Researcher: The target is a Nudix hydrolase domain-containing protein from Actinomycetes, possibly just one domain of it: MSGAAWEPDEETKRPRHKVTGDVHLLLRRGDRVLFGRRQNTGFEDGAWHLPSGHLEAGESVVAALIREAEEEIGVVVEPGDVGFSHVMHNSSAGGRVAFFFTVTEWEGEPVNREPEKCSALGWFAVDELPEHMIGYCEVAMQHVAEGKPFSVYGW

The starting design is a 91-residue minibinder: GEYVDFDLDDYGFDTDKMKLVFKEERGDDIVVLAFKQGNKNLFIVKDGDGAYVFVLIEDEDSDLYDLDNFVISAESFEEIEEKLSDVINNR

Backbone model:
Amino acid sequence: MSGAAWEPDEETKRPRHKVTGDVHLLLRRGDRVLFGRRQNTGFEDGAWHLPSGHLEAGESVVAALIREAEEEIGVVVEPGDVGFSHVMHNSSAGGRVAFFFTVTEWEGEPVNREPEKCSALGWFAVDELPEHMIGYCEVAMQHVAEGKPFSVYGW
Amino acid sequence: GEYVDFDLDDYGFDTDKMKLVFKEERGDDIVVLAFKQGNKNLFIVKDGDGAYVFVLIEDEDSDLYDLDNFVISAESFEEIEEKLSDVINNR
């Protein structure tokens, strides 16, 4: 069982599946992608992950991606430079729809703007990803490498 | 995989009200479309000749979304694109 508690509560209604919406940044410089290393979260600390955040009400996925890029690593991304890479329907952690966007053009040099929850930034080649990564992101990166636009995870 | 027809009317999308918010092209082909109408987000992702279609509806009582998950047949992507051509071209 994936761990999400969902009940077919009322016998006559079809319950809606509630999810978190997430955007993930594949900031790409040549064959390398930028990752941040988790710290002080109590879960998977020391693991590498993509800069990412929740989709907020009233916000498009592109707007969310741009906001998170500036908030987490201080780079400025134009909407026209946001490229779609993958979307994943993830059953874990209560259900998620995770969007992955690639950016190859931006203003500014990435800096760690969340040092309390991120211990380091690091560039890794797409064919030599960090050994300890957040699991769904590792799977998504394989799909991105294969050009696959959609996947399910944990169903 | 299950193939399901996507029906705009089931989610209350109106081509006169919805707006294109994202388009991804690869070569001359559109491969991703995203639209917004009020609290509803429609995301269409080409896969081969078919498409995956997601509708995310903002929940008024939380930071979560109501999701419906579709897979549409190969000719369905081209048919979806044709249905939405006015929105795609007029924004």
């Amino acid at each position: 069982m994936s761990g999400a508690a969902w009940e077919p509560d009322e016998e006559t209604k079809r319950p809606r599946h509630k999810v978190t919406g997430d955007v993930h940044l594949l900031l790409r410089r040549g064959d390398r992608v930028l990752f941040g290393r988790r710290q002080n979260t109590g879960f998977e600390d020391g693991a590498w992950h993509l800069p990412s955040g929740h989709l907020e009400a009233g916000e498009s996925v592109v707007a969310a991606l741009i906001r998170e890029a500036e908030e987490e690593i201080g780079v400025v991304v134009e909407p026209g430079d946001v490229g779609f890479s993958h979307v994943m329907h993830n059953s874990s952690a209560g259900g998620r729809v995770a969007f992955f966007f690639t950016v190859t053009e931006w203003e500014g040099e990435p800096v760690n703007r969340e040092p309390e929850k991120c211990s380091a930034l690091g560039w890794f080649a797409v064919d030599e990803l960090p050994e300890h990564m957040i699991g769904y992101c590792e799977v998504a990166m394989q799909h991105v490498a294969e050009g696959k636009p959609f996947s399910v995870y944990g169903w | 995989g299950e193939y399901v027809d996507f029906d705009l009317d089931d989610y209350g999308f109106d081509t006169d009200k919805m707006k294109l918010v994202f388009k991804e092209e690869r070569g001359d082909d559109i491969v991703v479309l995203a639209f917004k109408q009020g609290n509803k987000n429609l995301f269409i992702v080409k896969d081969g000749d078919g498409a995956y279609v997601f509708v995310l509806i903002e929940d008024e009582d939380s930071d979560l979304y109501d999701l419906d998950n579709f897979v549409i047949s190969a000719e369905s992507f081209e048919e979806i694109e044709e249905k939405l051509s006015d929105v795609i071209n007029n924004r």

What does the site look like?

Modeller: All structures and outcomes here are computed, with effects judged by interface scores rather than measured. The binder lays its strands over a hydrophobic patch that includes target Phe84, Val87, Phe99 and Phe150. Its fifth strand pairs with a target strand, Tyr65 and Leu67 making backbone hydrogen bonds to target Val19 and His17. Beside them lie the target's positively charged Arg16 and Lys18.

Researcher: With the starting design as the reference, what does the binder substitution Leu64Asp do?

Modeller: Predicted binding is reduced. This loop leucine rests against target Lys18 and Val19. Aspartate trades that packing for a hydrogen bond to target Thr20, and binder Tyr65 loses its bond to the backbone of target Leu55. The new polar contact apparently cannot replace the nonpolar cover.

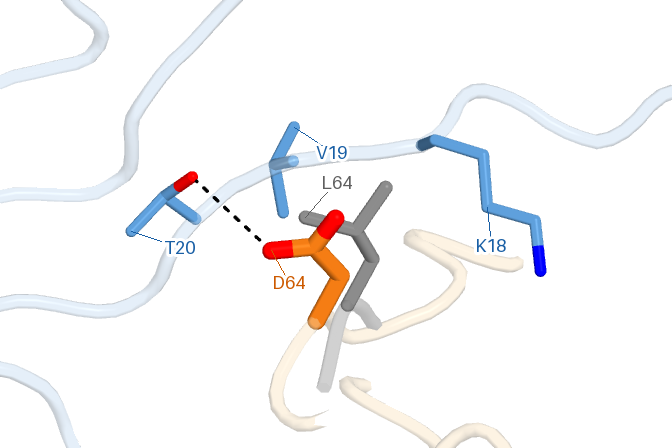
Leu64Asp, with the old side chain in gray, the new one in orange, and target Lys18, Val19 and Thr20 in blue. Dashes in these pictures mark polar contacts in a single prediction; only those that persist from model to model count as bonds in the text.

Researcher: And Asp59Ala, in the same loop?

Modeller: It is predicted to be neutral, so the reference stays. Alanine gives up the salt bridge to target Lys18 but still lies against that lysine, while other contacts come and go. The bridge seems dispensable.

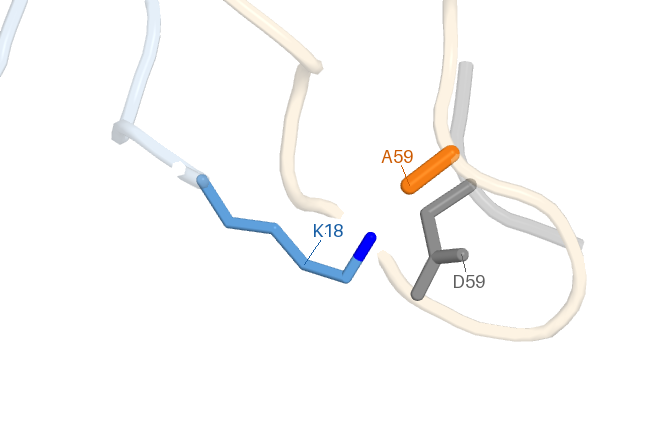
Asp59Ala beside target Lys18.

Researcher: What about Tyr65Phe, on the fifth strand?

Modeller: It comes out ahead in the prediction and becomes the reference. Removing the hydroxyl ends the hydrogen bonds to the backbone of target Leu55 and Glu56, but the ring still meets Leu55 and the pairing with target Val19 holds. Perhaps those bonds do not repay the cost of taking a hydroxyl out of water.

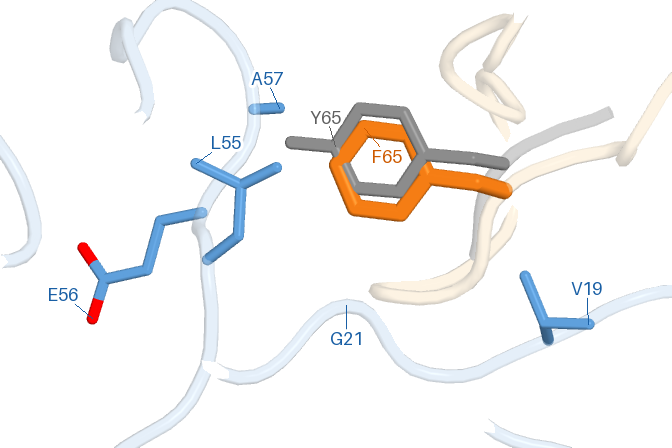
Tyr65Phe with target Val19, Leu55 and Glu56.

Researcher: How does Leu64Val fare?

Modeller: It is inferior by the score. Leucine covers target Lys18, Val19 and Thr20, whereas valine only grazes Val19. A new backbone hydrogen bond from binder Ser62 to target Ala57 does not rescue it. The position seems to need reach as well as hydrophobicity.

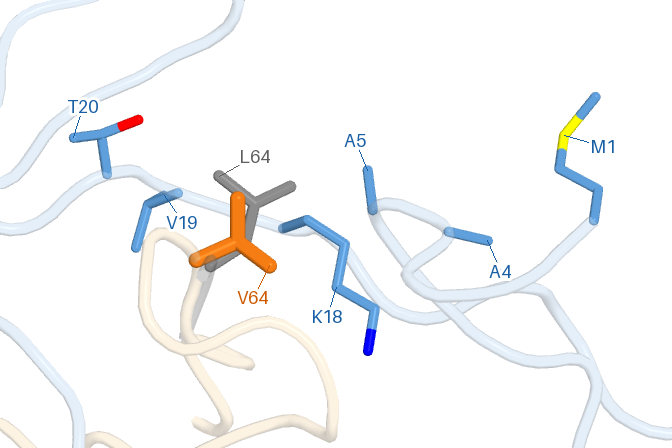
Leu64Val near target Lys18, Val19 and Thr20.

Researcher: What happens with Val32Ala + Asp63Met?

Modeller: The pair is predicted to be strongly deleterious. In the reference, Val32 on the second strand sits against target Phe84, and loop residue Asp63 brushes target Leu55. The variant cannot be placed reliably on the target, so there are no new contacts to interpret, and neither substitution can be blamed alone.

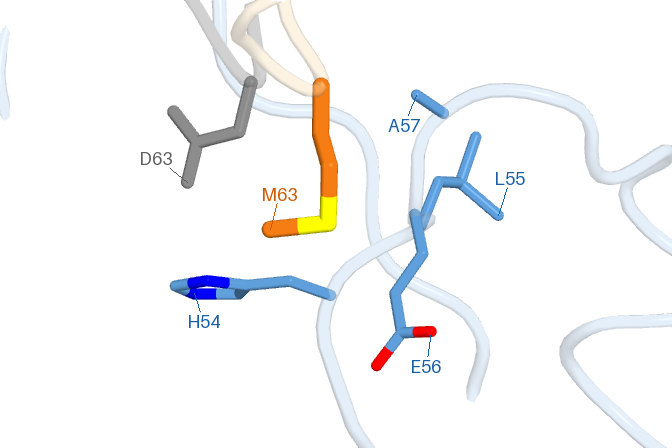
Asp63Met with target His54, Leu55, Glu56 and Ala57.

Researcher: And Asn41Gln + Asp66Glu?

Modeller: The modelled interaction gets much stronger, and both join Phe65 in the reference. Asn41, on the third strand, has no stable partner, while glutamine hydrogen-bonds to the backbone of target Glu59 and Val61 and lies against Ser60. On the fifth strand, the longer acid at 66 switches its salt bridge from target Lys18 to Arg16. Each side chain gains one methylene of reach, but this round cannot tell which matters.

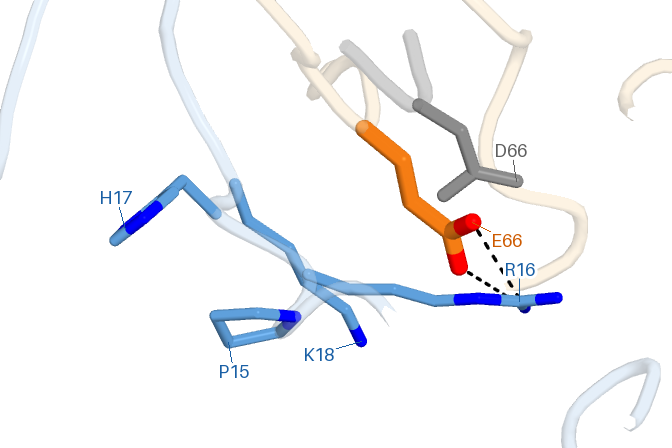
Asp66Glu with target Arg16 and Lys18.

Researcher: What does Asp10His + Asp59Tyr give?

Modeller: It comes out behind in the prediction. At loop position 10, histidine loses a faint contact with target Glu11. Tyrosine at 59 stays against target Lys18 without the salt bridge, and binder Leu64 slips off target Val19 and Thr20. Since alanine at 59 is tolerated, a bulky ring disturbing the loop is more plausible than the missing charge, though His10 may contribute.

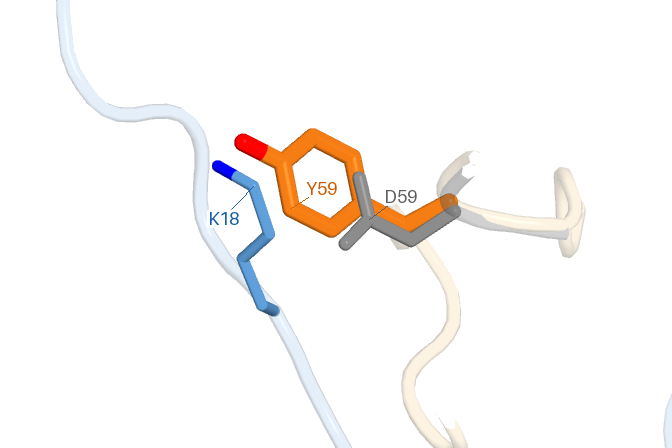
Asp59Tyr beside target Lys18.

Researcher: How about Leu56Val + Leu64Pro?

Modeller: Predicted binding is greatly reduced. Leu56, on the fourth strand, meets target Phe99, but valine only skims target Leu55. Proline abandons target Lys18, Val19 and Thr20 for glancing contact with Glu56 and Ala57, and the binder shifts on the target. Two hydrophobic contacts go at once, so their shares are unclear.

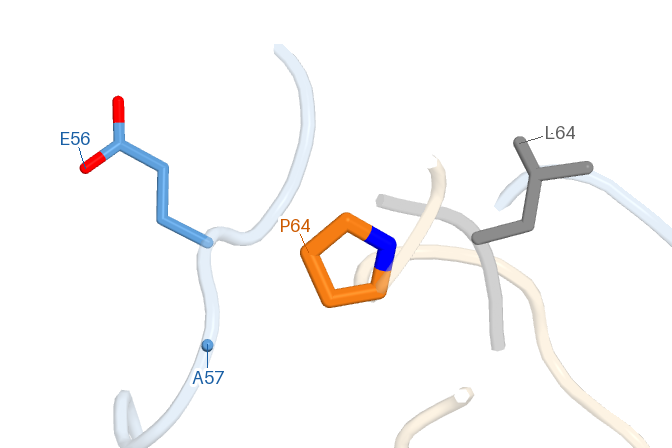
Leu64Pro near target Glu56 and Ala57, with the old binder laid onto the new pose.

Researcher: And Asp5Thr + Leu56Arg?

Modeller: That variant is far inferior by the score. Loop position 5 has no lasting target contact either way. Arginine leaves target Phe99 to lie along Leu55 and hydrogen-bond to the backbone of target Glu56 and Glu59, and again the binder moves. A charge replacing a hydrophobic contact is the likelier cause, although it is not isolated here.

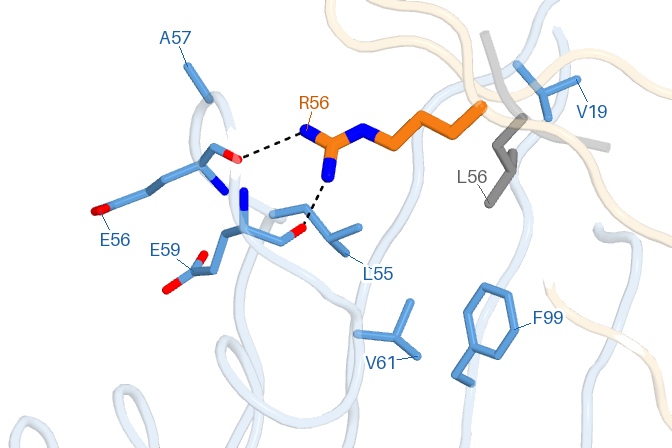
Leu56Arg among target Leu55, Glu56, Glu59 and Phe99.

Researcher: What is the effect of Arg26Lys, on the first strand?

Modeller: Predicted binding is essentially unchanged, and arginine stays. It has no persistent contact in the current reference, while lysine bonds to the backbone of target Phe84. An added hydrogen bond need not bring a net gain.

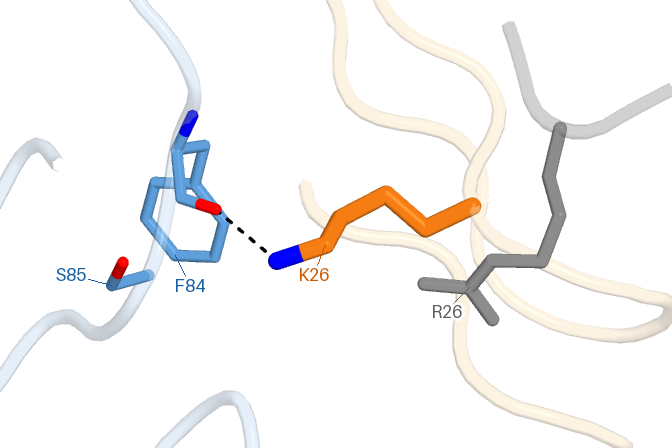
Arg26Lys with target Phe84 and Ser85.

Researcher: What about Glu60Phe?

Modeller: The modelled interaction gets much weaker. Neither residue at this loop position steadily engages the target. Elsewhere, binder Phe43 loses its packing with target Phe101, and binder Asp59 with target Lys18, but the contacts do not really explain so large a drop.

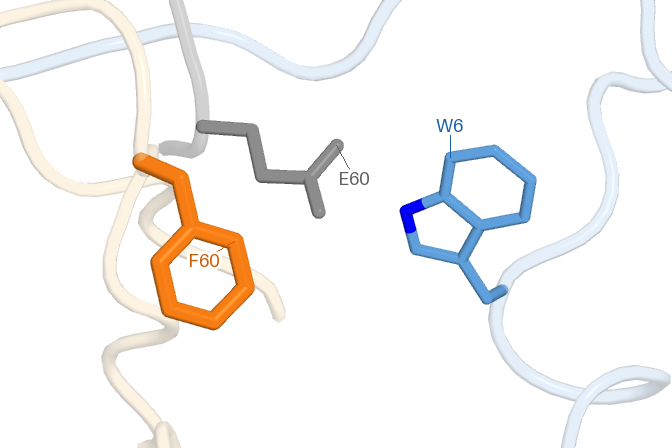
Glu60Phe with target Trp6.

Researcher: And Tyr11Arg?

Modeller: It comes out about level in the prediction and is not kept. Neither side chain holds a target contact from this loop, which may be why such different chemistry is tolerated.

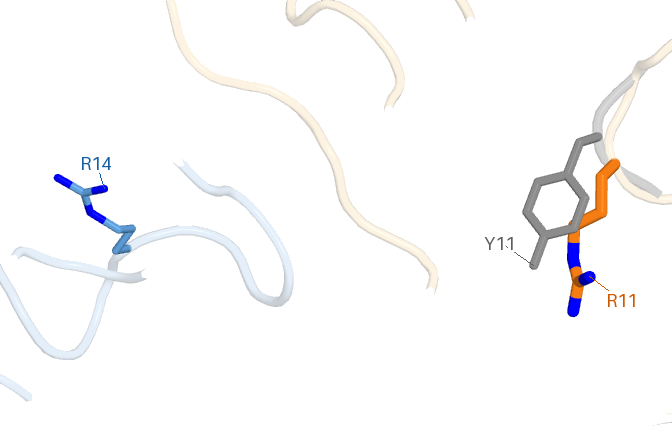
Tyr11Arg with target Arg14.

Researcher: What does the reversal Gln41Asn do?

Modeller: It is predicted to be neutral, so the reference keeps glutamine. Asparagine loses the hydrogen bonds to the target backbone and only brushes target Glu59 and Ser60. As Glu66 is still present, this points to Asp66Glu as the main source of that pair's gain.

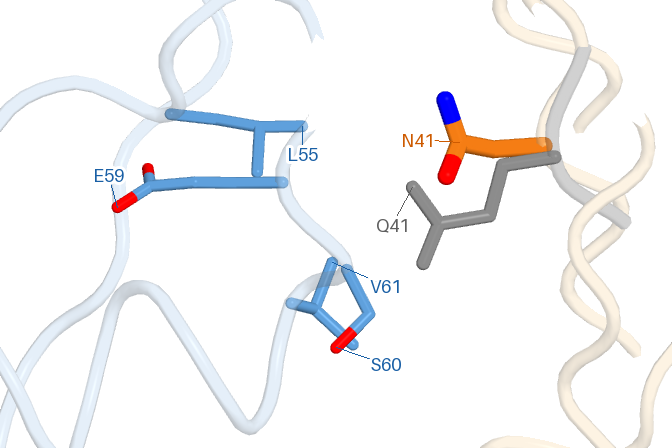
Gln41Asn beside target Glu59, Ser60 and Val61.

Researcher: How does Leu67Ile compare?

Modeller: It is inferior by the score. The fifth strand keeps its backbone bond to target His17 and the side chain still meets target Val19, but it exchanges target His89 for Val97. Isoleucine branches closer to the backbone, and that shape presumably fits less well here.

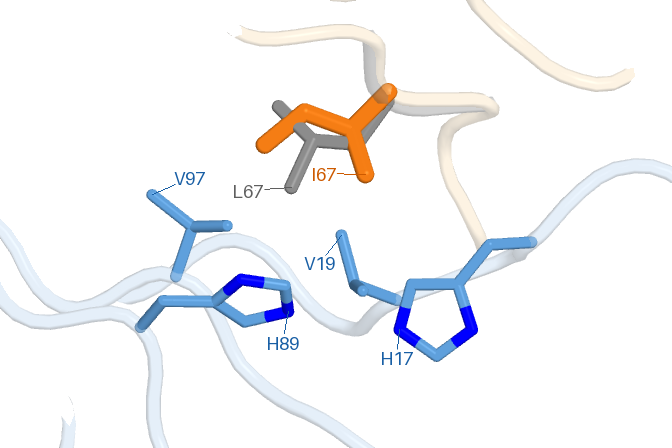
Leu67Ile among target His17, Val19, His89 and Val97.

Researcher: And Leu64Gln + Glu66Phe?

Modeller: Together they are predicted to be deleterious. Glutamine retains target Lys18 and Val19 but loses Thr20. Phenylalanine lies against target Arg16 and Lys18 but cannot form glutamate's salt bridge to Arg16. Binder Phe43 and Phe54 also lose some aromatic packing. Either substitution could be responsible.

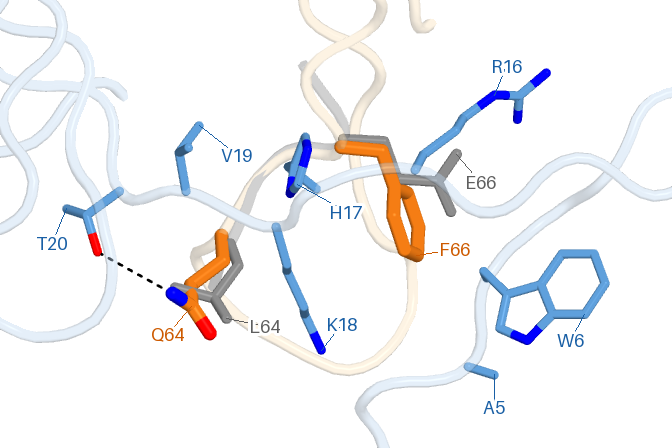
Leu64Gln + Glu66Phe with target Arg16, Lys18, Val19 and Thr20.

Researcher: What does Asp5Gln do?

Modeller: Predicted binding stays about the same, and the reference stands. Neither residue has a steady target partner. That tolerance supports suspecting Leu56Arg in the round that also changes position 5.

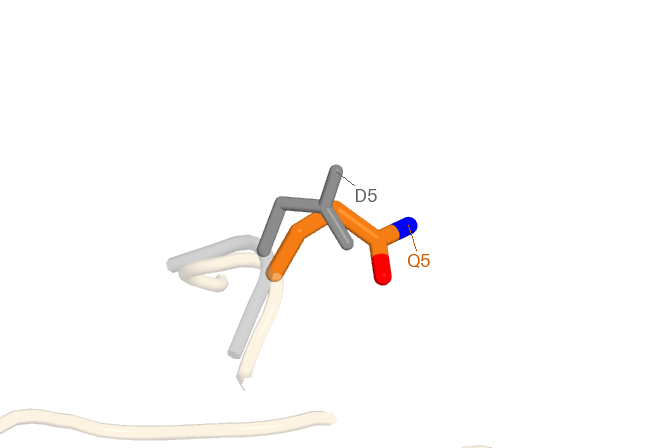
Asp5Gln, with no target residue close enough to be drawn.

Researcher: And Leu56Val by itself?

Modeller: It falls far behind in the prediction. Leucine reaches target Phe99, while the shorter valine makes no stable target contact. This substitution alone suffices for a large loss, so the effect of its earlier partner, Leu64Pro, remains unknown. Taken with the arginine variant, it suggests that position 56 needs both length and nonpolar character.

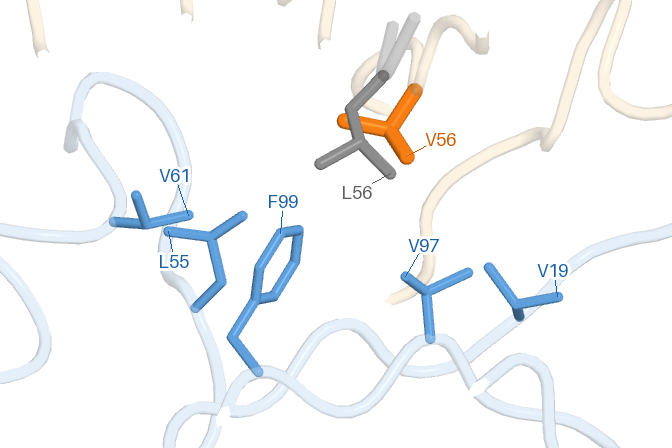
Leu56Val with target Leu55, Val61, Val97 and Phe99.

Researcher: Which design is best overall?

Modeller: The one carrying Asn41Gln + Tyr65Phe + Asp66Glu, which is far superior to the start by the score and has a confidently predicted interface. Its sequence is: GEYVDFDLDDYGFDTDKMKLVFKEERGDDIVVLAFKQGNKQLFIVKDGDGAYVFVLIEDEDSDLFELDNFVISAESFEEIEEKLSDVINNR

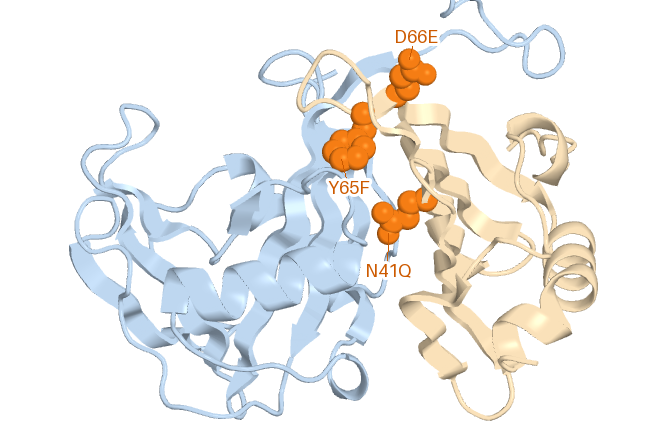
The final complex, with the target pale blue, the binder pale orange, and the side chains of Asn41Gln, Tyr65Phe and Asp66Glu as orange spheres.

Researcher: So what does this target want from a binder?

Modeller: The predictions favor a hydrophobic sheet face next to a paired strand. On the face, they favor leucine at binder position 56, against target Phe99. Binder Phe22, Val32, Phe43, Val45, Tyr52 and Phe54 cover the surrounding patch, though none is varied alone. Along the pairing with target His17 and Val19, they favor leucines at 64 and 67, phenylalanine over tyrosine at 65, and glutamate at 66 to reach target Arg16.

Binder positions 5, 11, 26, 41 and 59 each tolerate the single substitution tried there, and extra hydrogen bonds to the target backbone bring no evident predicted benefit. The predictions argue against shortening Leu56 or Leu64, changing the branching of Leu67, putting a charge at 64 or probably at 56, and, for reasons the contacts leave open, placing phenylalanine at 60.